Designing a minibinder for an Enterococcaceae protein

The target is the large polyvalent protein-associated domain-containing protein from Enterococcaceae.

Target sequence: MSVLDHDIKFRYQLLDRMRQDVGYCIRLIRNDKEENRKGDYTFLLNNHLWGGQEDHFKTMIDIWNSFSEEEKPEWYSLQQLNHDKAELEEISGMTLG

Starting binder sequence: SNLSEEEIEKVAEEIFEELKETPREEFVEIVRDILRENGFPEEDIEDIVKEVVNAYESSTERPEYTPEDIFQNIKLAIQLFALQ

Backbone model:
Amino acid sequence: MSVLDHDIKFRYQLLDRMRQDVGYCIRLIRNDKEENRKGDYTFLLNNHLWGGQEDHFKTMIDIWNSFSEEEKPEWYSLQQLNHDKAELEEISGMTLG
Amino acid sequence: SNLSEEEIEKVAEEIFEELKETPREEFVEIVRDILRENGFPEEDIEDIVKEVVNAYESSTERPEYTPEDIFQNIKLAIQLFALQ
């Protein structure tokens, strides 16, 4: 059973949580860089992203695309999703799925 | 797995209540034991344990998350991997 087989309430809840996890990773890495550290963020991302660093954004995109226009949540957007992904890739130095 | 949403919710509640009383170094073993006792397939157990412990630890670090938020994160982690 894939994430897309779950009802819409589950998909809203999961997407909301997944975007918050991304925000948290961004905060952690930015705080680490403010302390002038150069880190390898592989373990941080694997510990905080669902399905690890390679599947998290793919899953978020799949959920987003599963919504009809009327179902799309007001609290997020594809533009915001893409911005969050690009930001995390930039500050972590990693390519994310 | 064929566990119902209600059964998954009860497992998530049991995990949440146990982890609040458990030293961090015992989290993995406690979650594993609870999943086994509730009939989760052995092939899935380590993946579910990883995501549940990560969900709990990441959530408890965030002051904006209520206990209900933490419970829901544990539930989501179980639902995602156990229902696939």
């Amino acid at each position: 059973m894939s994430v897309l087989d779950h009802d819409i309430k589950f998909r809203y809840q999961l997407l909301d949580r997944m975007r918050q996890d991304v925000g948290y990773c961004i905060r952690l890495i930015r705080n680490d860089k403010e302390e002038n550290r150069k880190g390898d963020y592989t373990f941080l991302l694997n510990n905080h992203l669902w399905g690890g660093q390679e599947d998290h954004f793919k899953t978020m995109i799949d959920i987003w695309n599963s919504f009809s226009e009327e179902e799309k949540p007001e609290w997020y957007s594809l533009q915001q999703l893409n911005h969050d992904k690009a930001e995390l890739e930039e500050i972590s130095g990693m390519t994310l799925g | 797995s064929n566990l119902s949403e209600e059964e998954i919710e009860k497992v998530a509640e049991e995990i949440f209540e146990e982890l609040k009383e458990t030293p961090r170094e015992e989290f993995v073993e406690i979650v594993r034991d609870i999943l086994r006792e509730n009939g989760f397939p052995e092939e899935d157990i380590e993946d579910i344990v990883k995501e549940v412990v990560n969900a709990y630890e990441s959530s408890t670090e965030r002051p904006e998350y209520t206990p209900e938020d933490i419970f829901q994160n544990i539930k989501l982690a179980i639902q995602l991997f156990a229902l696939q």

All structures and binding outcomes here are computed predictions, and none has been measured in an experiment.

What is the verdict on E51Q+A55N? Predicted to be beneficial. In the binder's third helix, Glu51 hydrogen bonds to the backbone of target Gly51, while Ala55 makes no lasting contact. Gln51 gives up that bond, and both new residues rest against target Trp50. Covering this aromatic ring with neutral side chains may be what helps, though neither replacement is tested alone. This design becomes the parent, the best so far, on which further replacements are made.

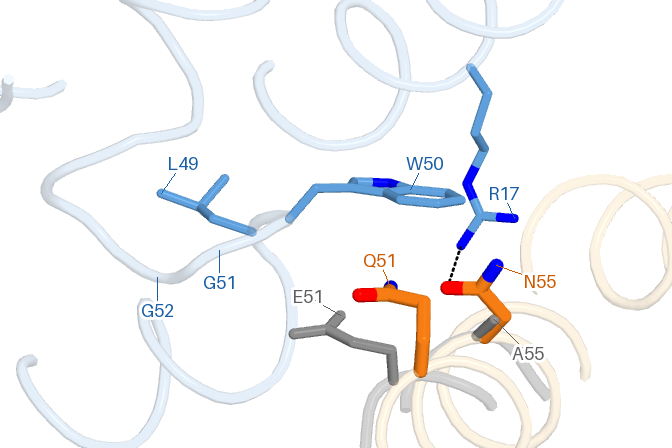
E51Q+A55N near target Trp50 and Gly51, with old side chains in gray, new ones in orange and target residues in blue. These views use one predicted model apiece and draw its polar contacts as dashes; the text goes by what most predictions agree on, which may be fewer bonds.

How would binding shift if the binder took on N55D? It would likely weaken sharply. The binder's Asn55 lies against target Trp50, and with Asp there the binder cannot be placed reliably. The two side chains are nearly the same shape, which points to the cost of a negative charge beside the ring. The parent keeps Asn55.

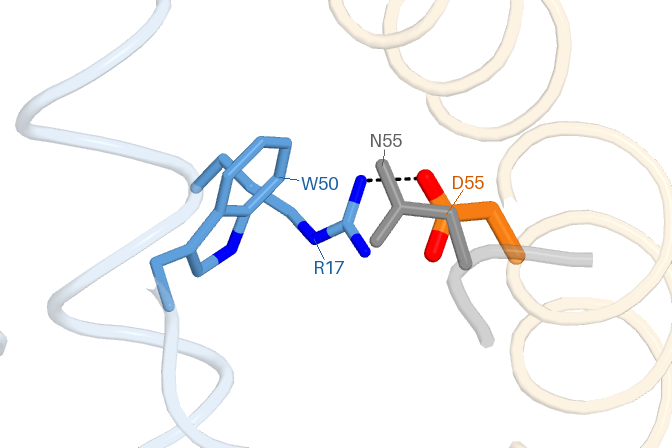
N55D with target Arg17 and Trp50.

Would L80E compromise the binder's hold on the target? Yes, severely, according to the prediction. Leu80, in the binder's fourth helix, touches target Phe10 and Trp50 and makes a backbone hydrogen bond to His6. The Glu80 design has no dependable binding position, probably because a carboxylate is costly to pull out of water and into this aromatic patch. The parent stands.

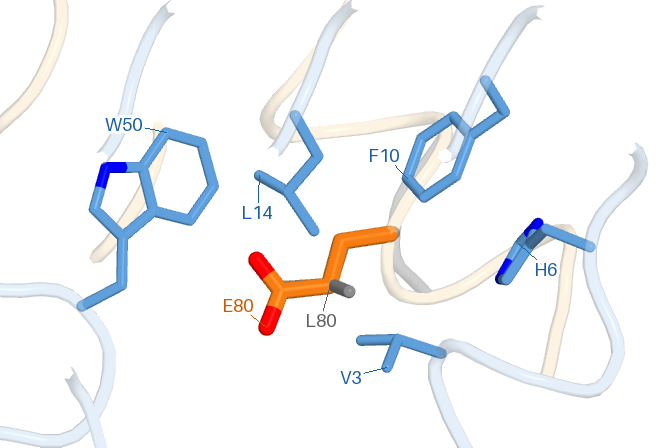
L80E laid onto the parent's pose, near target His6, Phe10 and Trp50.

What is the verdict on L80F? A predicted gain. Phe80 keeps the contact with target Trp50 and reaches Val3 and Leu14, while losing leucine's contact with Phe10 and its bond to His6. The binder's Leu83 now meets target His6. A larger nonpolar side chain seems to fill this hydrophobic patch better, and Phe80 is carried forward.

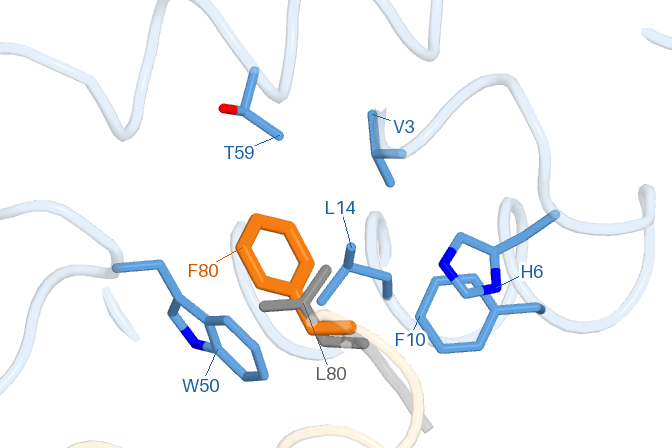
L80F among target Val3, Phe10, Leu14 and Trp50.

How would binding respond to L19A+R62Q+Y65L? It would probably become much weaker. In the parent's loop, Arg62 forms a salt bridge with target Asp21 and leans on Tyr24, while binder Tyr65 hydrogen bonds to target Gln20. Gln62 and Leu65 only graze the target, and other links go too, including the salt bridge from binder Glu64 to target Arg27. Binder position 19 has no regular target contact either way. The lost polar network is a plausible cause, and the design is dropped.

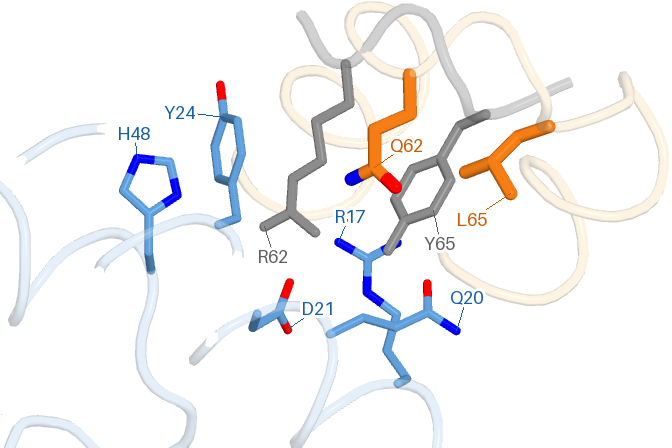
R62Q+Y65L near target Arg17, Gln20, Asp21 and Tyr24.

Would N55S+R62Q+L83P loosen the hold? Yes, the predicted loss is large. Gln62 still lies against target Tyr24 but lacks arginine's salt bridge to Asp21. Ser55 only brushes target Arg17 and Trp50, where Asn55 sat against the ring, and Pro83 loses leucine's contact with target His6. The bond from binder Ser58 to target His48 also disappears. This design alone cannot divide the blame, and the parent stays.

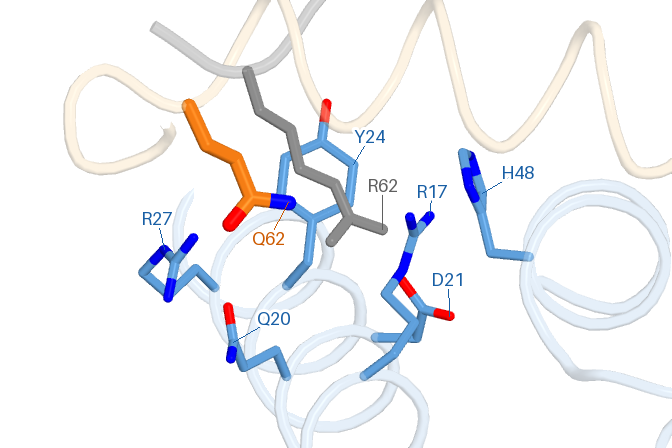
R62Q with target Asp21, Tyr24 and His48.

What is the verdict on L76E? Strongly detrimental in the prediction. Leu76, in the binder's fourth helix, nestles against target Phe10, Gln13 and Arg17. With Glu76, no convincing complex emerges. The site appears to need nonpolar packing more than a charge partner for Arg17, and Leu76 remains.

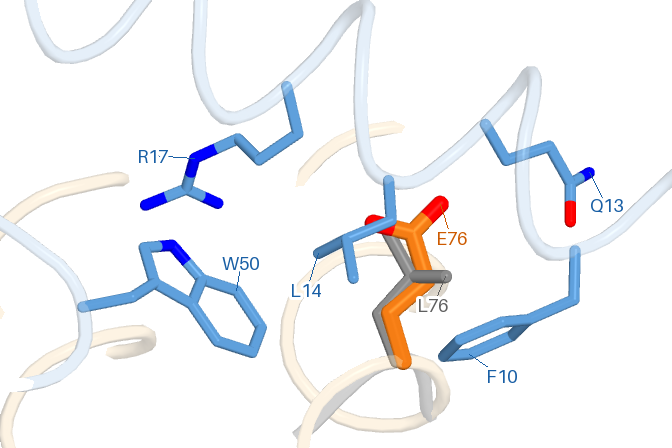
L76E laid onto the parent's pose, near target Phe10, Gln13 and Arg17.

How would binding change with S58R+Q79Y? It would likely fall steeply. Binder Ser58 hydrogen bonds to target His48, and binder Gln79 touches target Phe10 and makes a backbone hydrogen bond to His6. Once both are replaced, the binder's placement becomes uncertain. Either bulkier side chain might crowd the interface, but there are no reliable contacts to confirm it. Neither is kept.

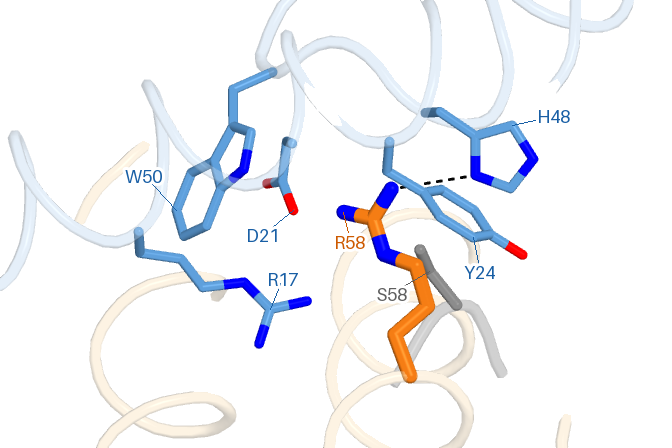
S58R near target Arg17, Asp21, Tyr24 and His48.

Would T60I+A77V compromise the hold? Unlikely; it would probably tighten. In the binder's fourth helix, Ala77 scarcely reaches target Trp50, whereas Val77 sits against it. Binder position 60 makes no lasting contact before or after. Elsewhere, binder Ser58 gains packing with target His48, Phe80 trades target Leu14 for Phe10, and Asn55 slips off Trp50. Valine's extra nonpolar bulk is a reasonable explanation, although its effect is not isolated. Both replacements enter the parent.

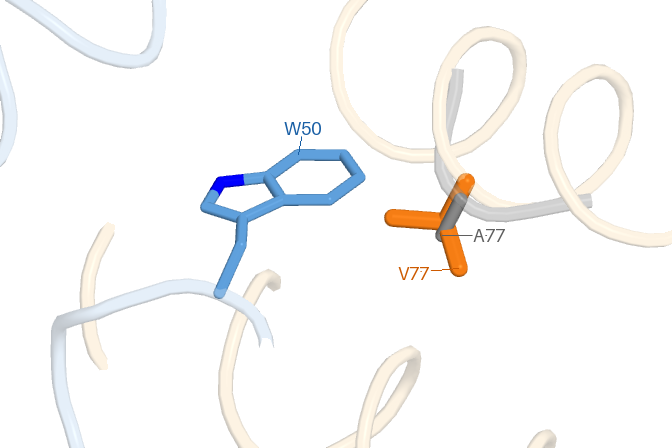
A77V beside target Trp50.

What is the verdict on S58D+Q79E? Predicted to be very harmful. Asp58 keeps serine's hydrogen bond to target His48 and adds a salt bridge to Arg17, but it also sits near the negative charge of target Asp21. Glu79 touches target Phe10 just as Gln79 does. Meanwhile binder Gln51, Glu61 and Arg62 lose their packing with target Trp50, Tyr24 and Asp21, respectively. Repulsion and looser packing may outweigh the new salt bridge, and the parent is unchanged.

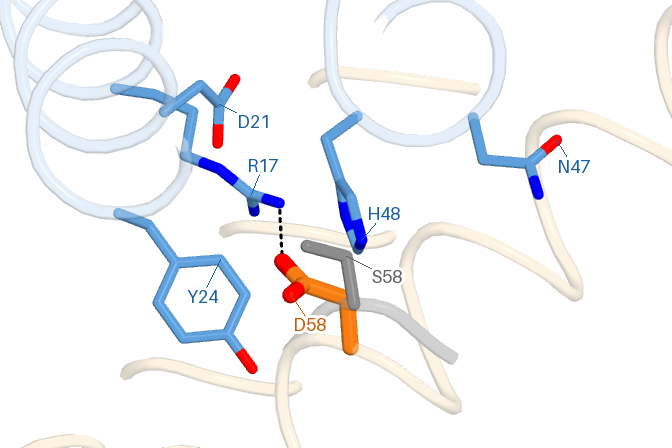
S58D with target Arg17, Asp21, Tyr24 and His48.

Would L76R weaken the binder's grip? Yes, probably by a great deal. In this parent, Leu76 is surrounded by target Phe10, Gln13, Leu14, Arg17 and Trp50, and the Arg76 design yields no trustworthy arrangement. Both charges have now fared badly here, suggesting that this enclosed position needs a hydrophobic side chain. Leu76 stays.

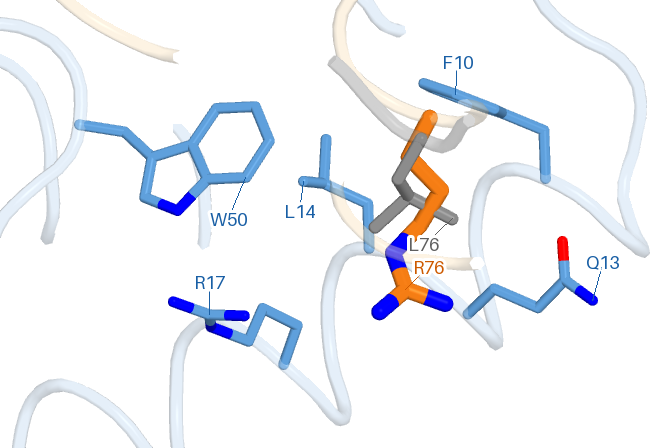
L76R laid onto the parent's pose, among target Phe10, Leu14, Arg17 and Trp50.

How would binding shift with N54Q+R62E+E64A? It is expected to weaken greatly. Binder Asn54 only skims target Asn46 and Asn47, but the loop's Arg62 and Glu64 form salt bridges with target Asp21 and Arg27. The design reverses one charge and removes the other, and it cannot be positioned with any certainty. Broken charge pairing is the likeliest reason, and the parent is retained.

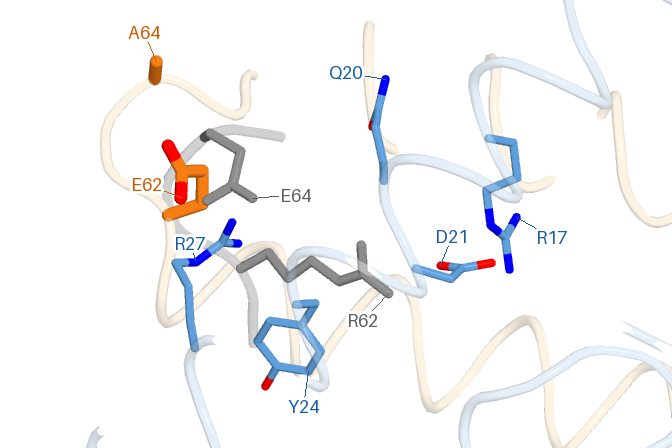
R62E+E64A near target Asp21, Tyr24 and Arg27.

What is the verdict on N55S+T66S+L83P? A predicted improvement, and all three are carried forward. Ser55 hydrogen bonds to target Arg17, which Asn55 hardly reaches. Binder position 66 has no regular target contact either way, and Pro83 gives up leucine's contacts with target Met1, Asp5 and His6. Binder Phe80 now reaches Met1, Gln79 regains its backbone bond to His6, and Arg62 is no longer close to the like charge of Arg17. The earlier loss with N55S+R62Q+L83P therefore seems to trace to R62Q, though that design had a different parent and lacked T66S.

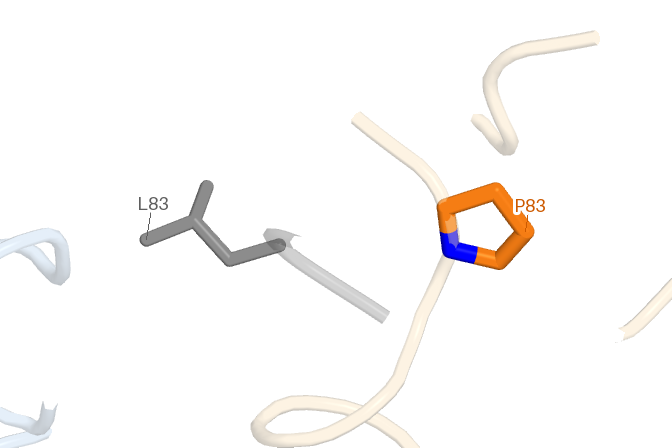
L83P with the old binder laid onto the new pose and no target residue near enough to draw.

Would R62H+Q72N compromise the hold? Yes, a large loss is predicted. His62 lacks arginine's contacts with target Asp21 and Tyr24 and merely grazes Arg27, while binder position 72 has no lasting contact in either form. The binder shifts, with its Gln51 finding hydrogen bonds to target Arg17 and His48 as its Ser58 leaves His48. A shorter, mostly uncharged histidine probably cannot anchor the loop. The design is set aside.

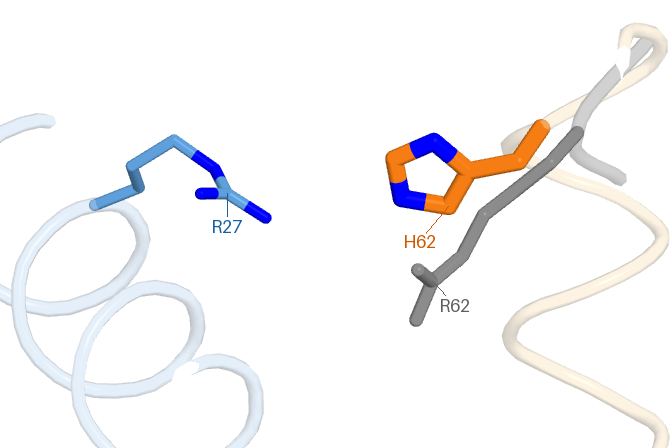
R62H near target Arg27, with the old binder laid onto the new pose.

How would binding fare with R62Q+F80V? It would likely be far weaker. Gln62 again loses the salt bridge to target Asp21. Phe80 spans target Met1, Ser2, Val3, His6, Phe10 and Trp50, whereas Val80 meets Phe10, Leu14 and Trp50 and lets go of the start of the target chain. The binder moves, and its Ser58 parts from target His48. Either replacement could be responsible, and neither is adopted.

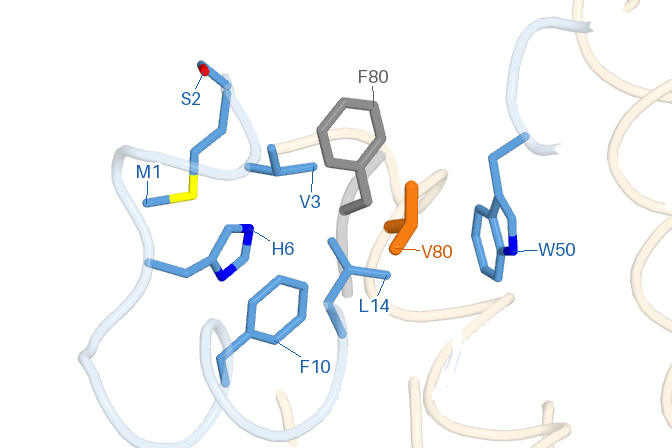
F80V with target Met1, Val3, Phe10, Leu14 and Trp50.

What is the verdict on E64L+F80V? Highly detrimental, as modelled. Leu64 cannot form glutamate's salt bridge to target Arg27, and Val80 lacks the ring that stretches from target Met1 to Trp50. No well-defined complex results, even with binder Arg62 intact. The two effects cannot be separated, and the parent stands.

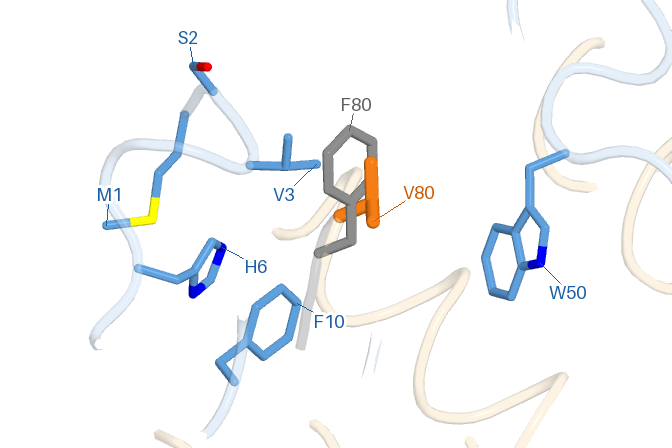
F80V near target Met1, Ser2, Val3, His6, Phe10 and Trp50.

Would R62K loosen the binder's hold? Yes, it likely would. Lys62 keeps the positive charge and still rests on target Tyr24, but it loses both the packing and the salt bridge with Asp21. Charge alone appears insufficient here, perhaps because arginine's longer reach and flat guanidinium group let it engage both neighbors at once. Arg62 stays.

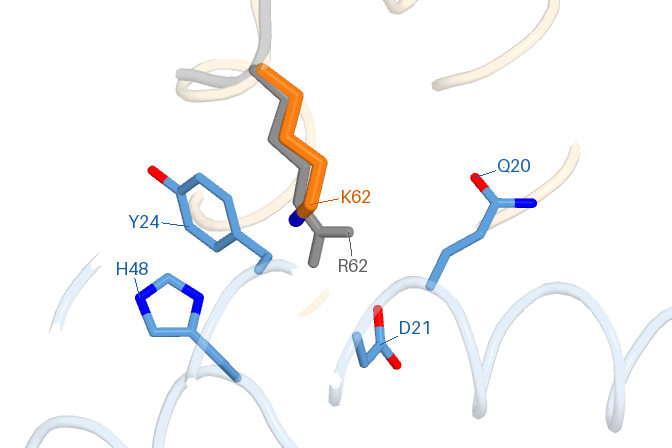
R62K with target Gln20, Asp21, Tyr24 and His48.

Which design is best overall? It is the parent produced by N55S+T66S+L83P. It differs from the starting binder by E51Q+A55S+T60I+T66S+A77V+L80F+L83P and is predicted to bind far better, with a confidently modelled interface.

Final binder sequence: SNLSEEEIEKVAEEIFEELKETPREEFVEIVRDILRENGFPEEDIEDIVKQVVNSYESSIERPEYSPEDIFQNIKLVIQFFAPQ

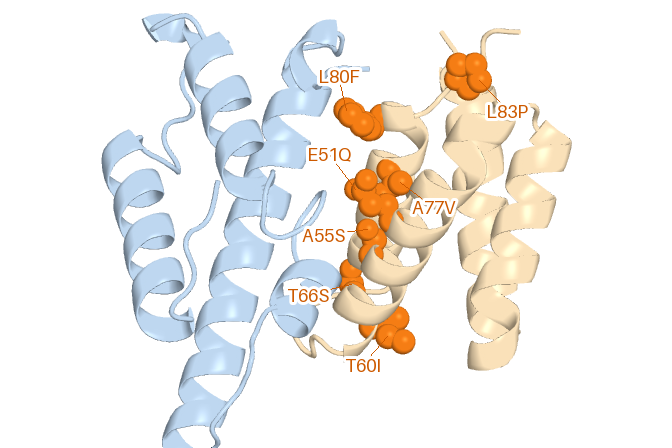
The whole final complex, with the target in pale blue, the binder in pale orange and side chains that differ from the start as orange spheres.

What does this target want from a binder? The predictions favor a hydrophobic face on the binder's fourth helix, set against target Phe10 and Trp50. That means leucine at 76 and a large aromatic ring at 80, with valine at 77 also fitting well. On the third helix they favor neutral polar side chains at 51, 55 and 58: Gln51 lies on target Trp50, while Ser55 and Ser58 hydrogen bond to target Arg17 and His48.

In the binder's loop, the predictions favor arginine in particular at 62, facing target Asp21 and Tyr24. Around it, binder Glu61, Glu64 and Tyr65 bond to target Tyr24, Arg27 and Gln20, respectively, although their separate contributions are untested.

The predictions argue against either charge at binder position 76, a negative charge at 55 or 80, and replacing Arg62, even with lysine. On the weaker evidence of combined replacements, they also disfavor shrinking Phe80, removing the charge of Glu64, and putting bulky or acidic side chains at 58 and 79.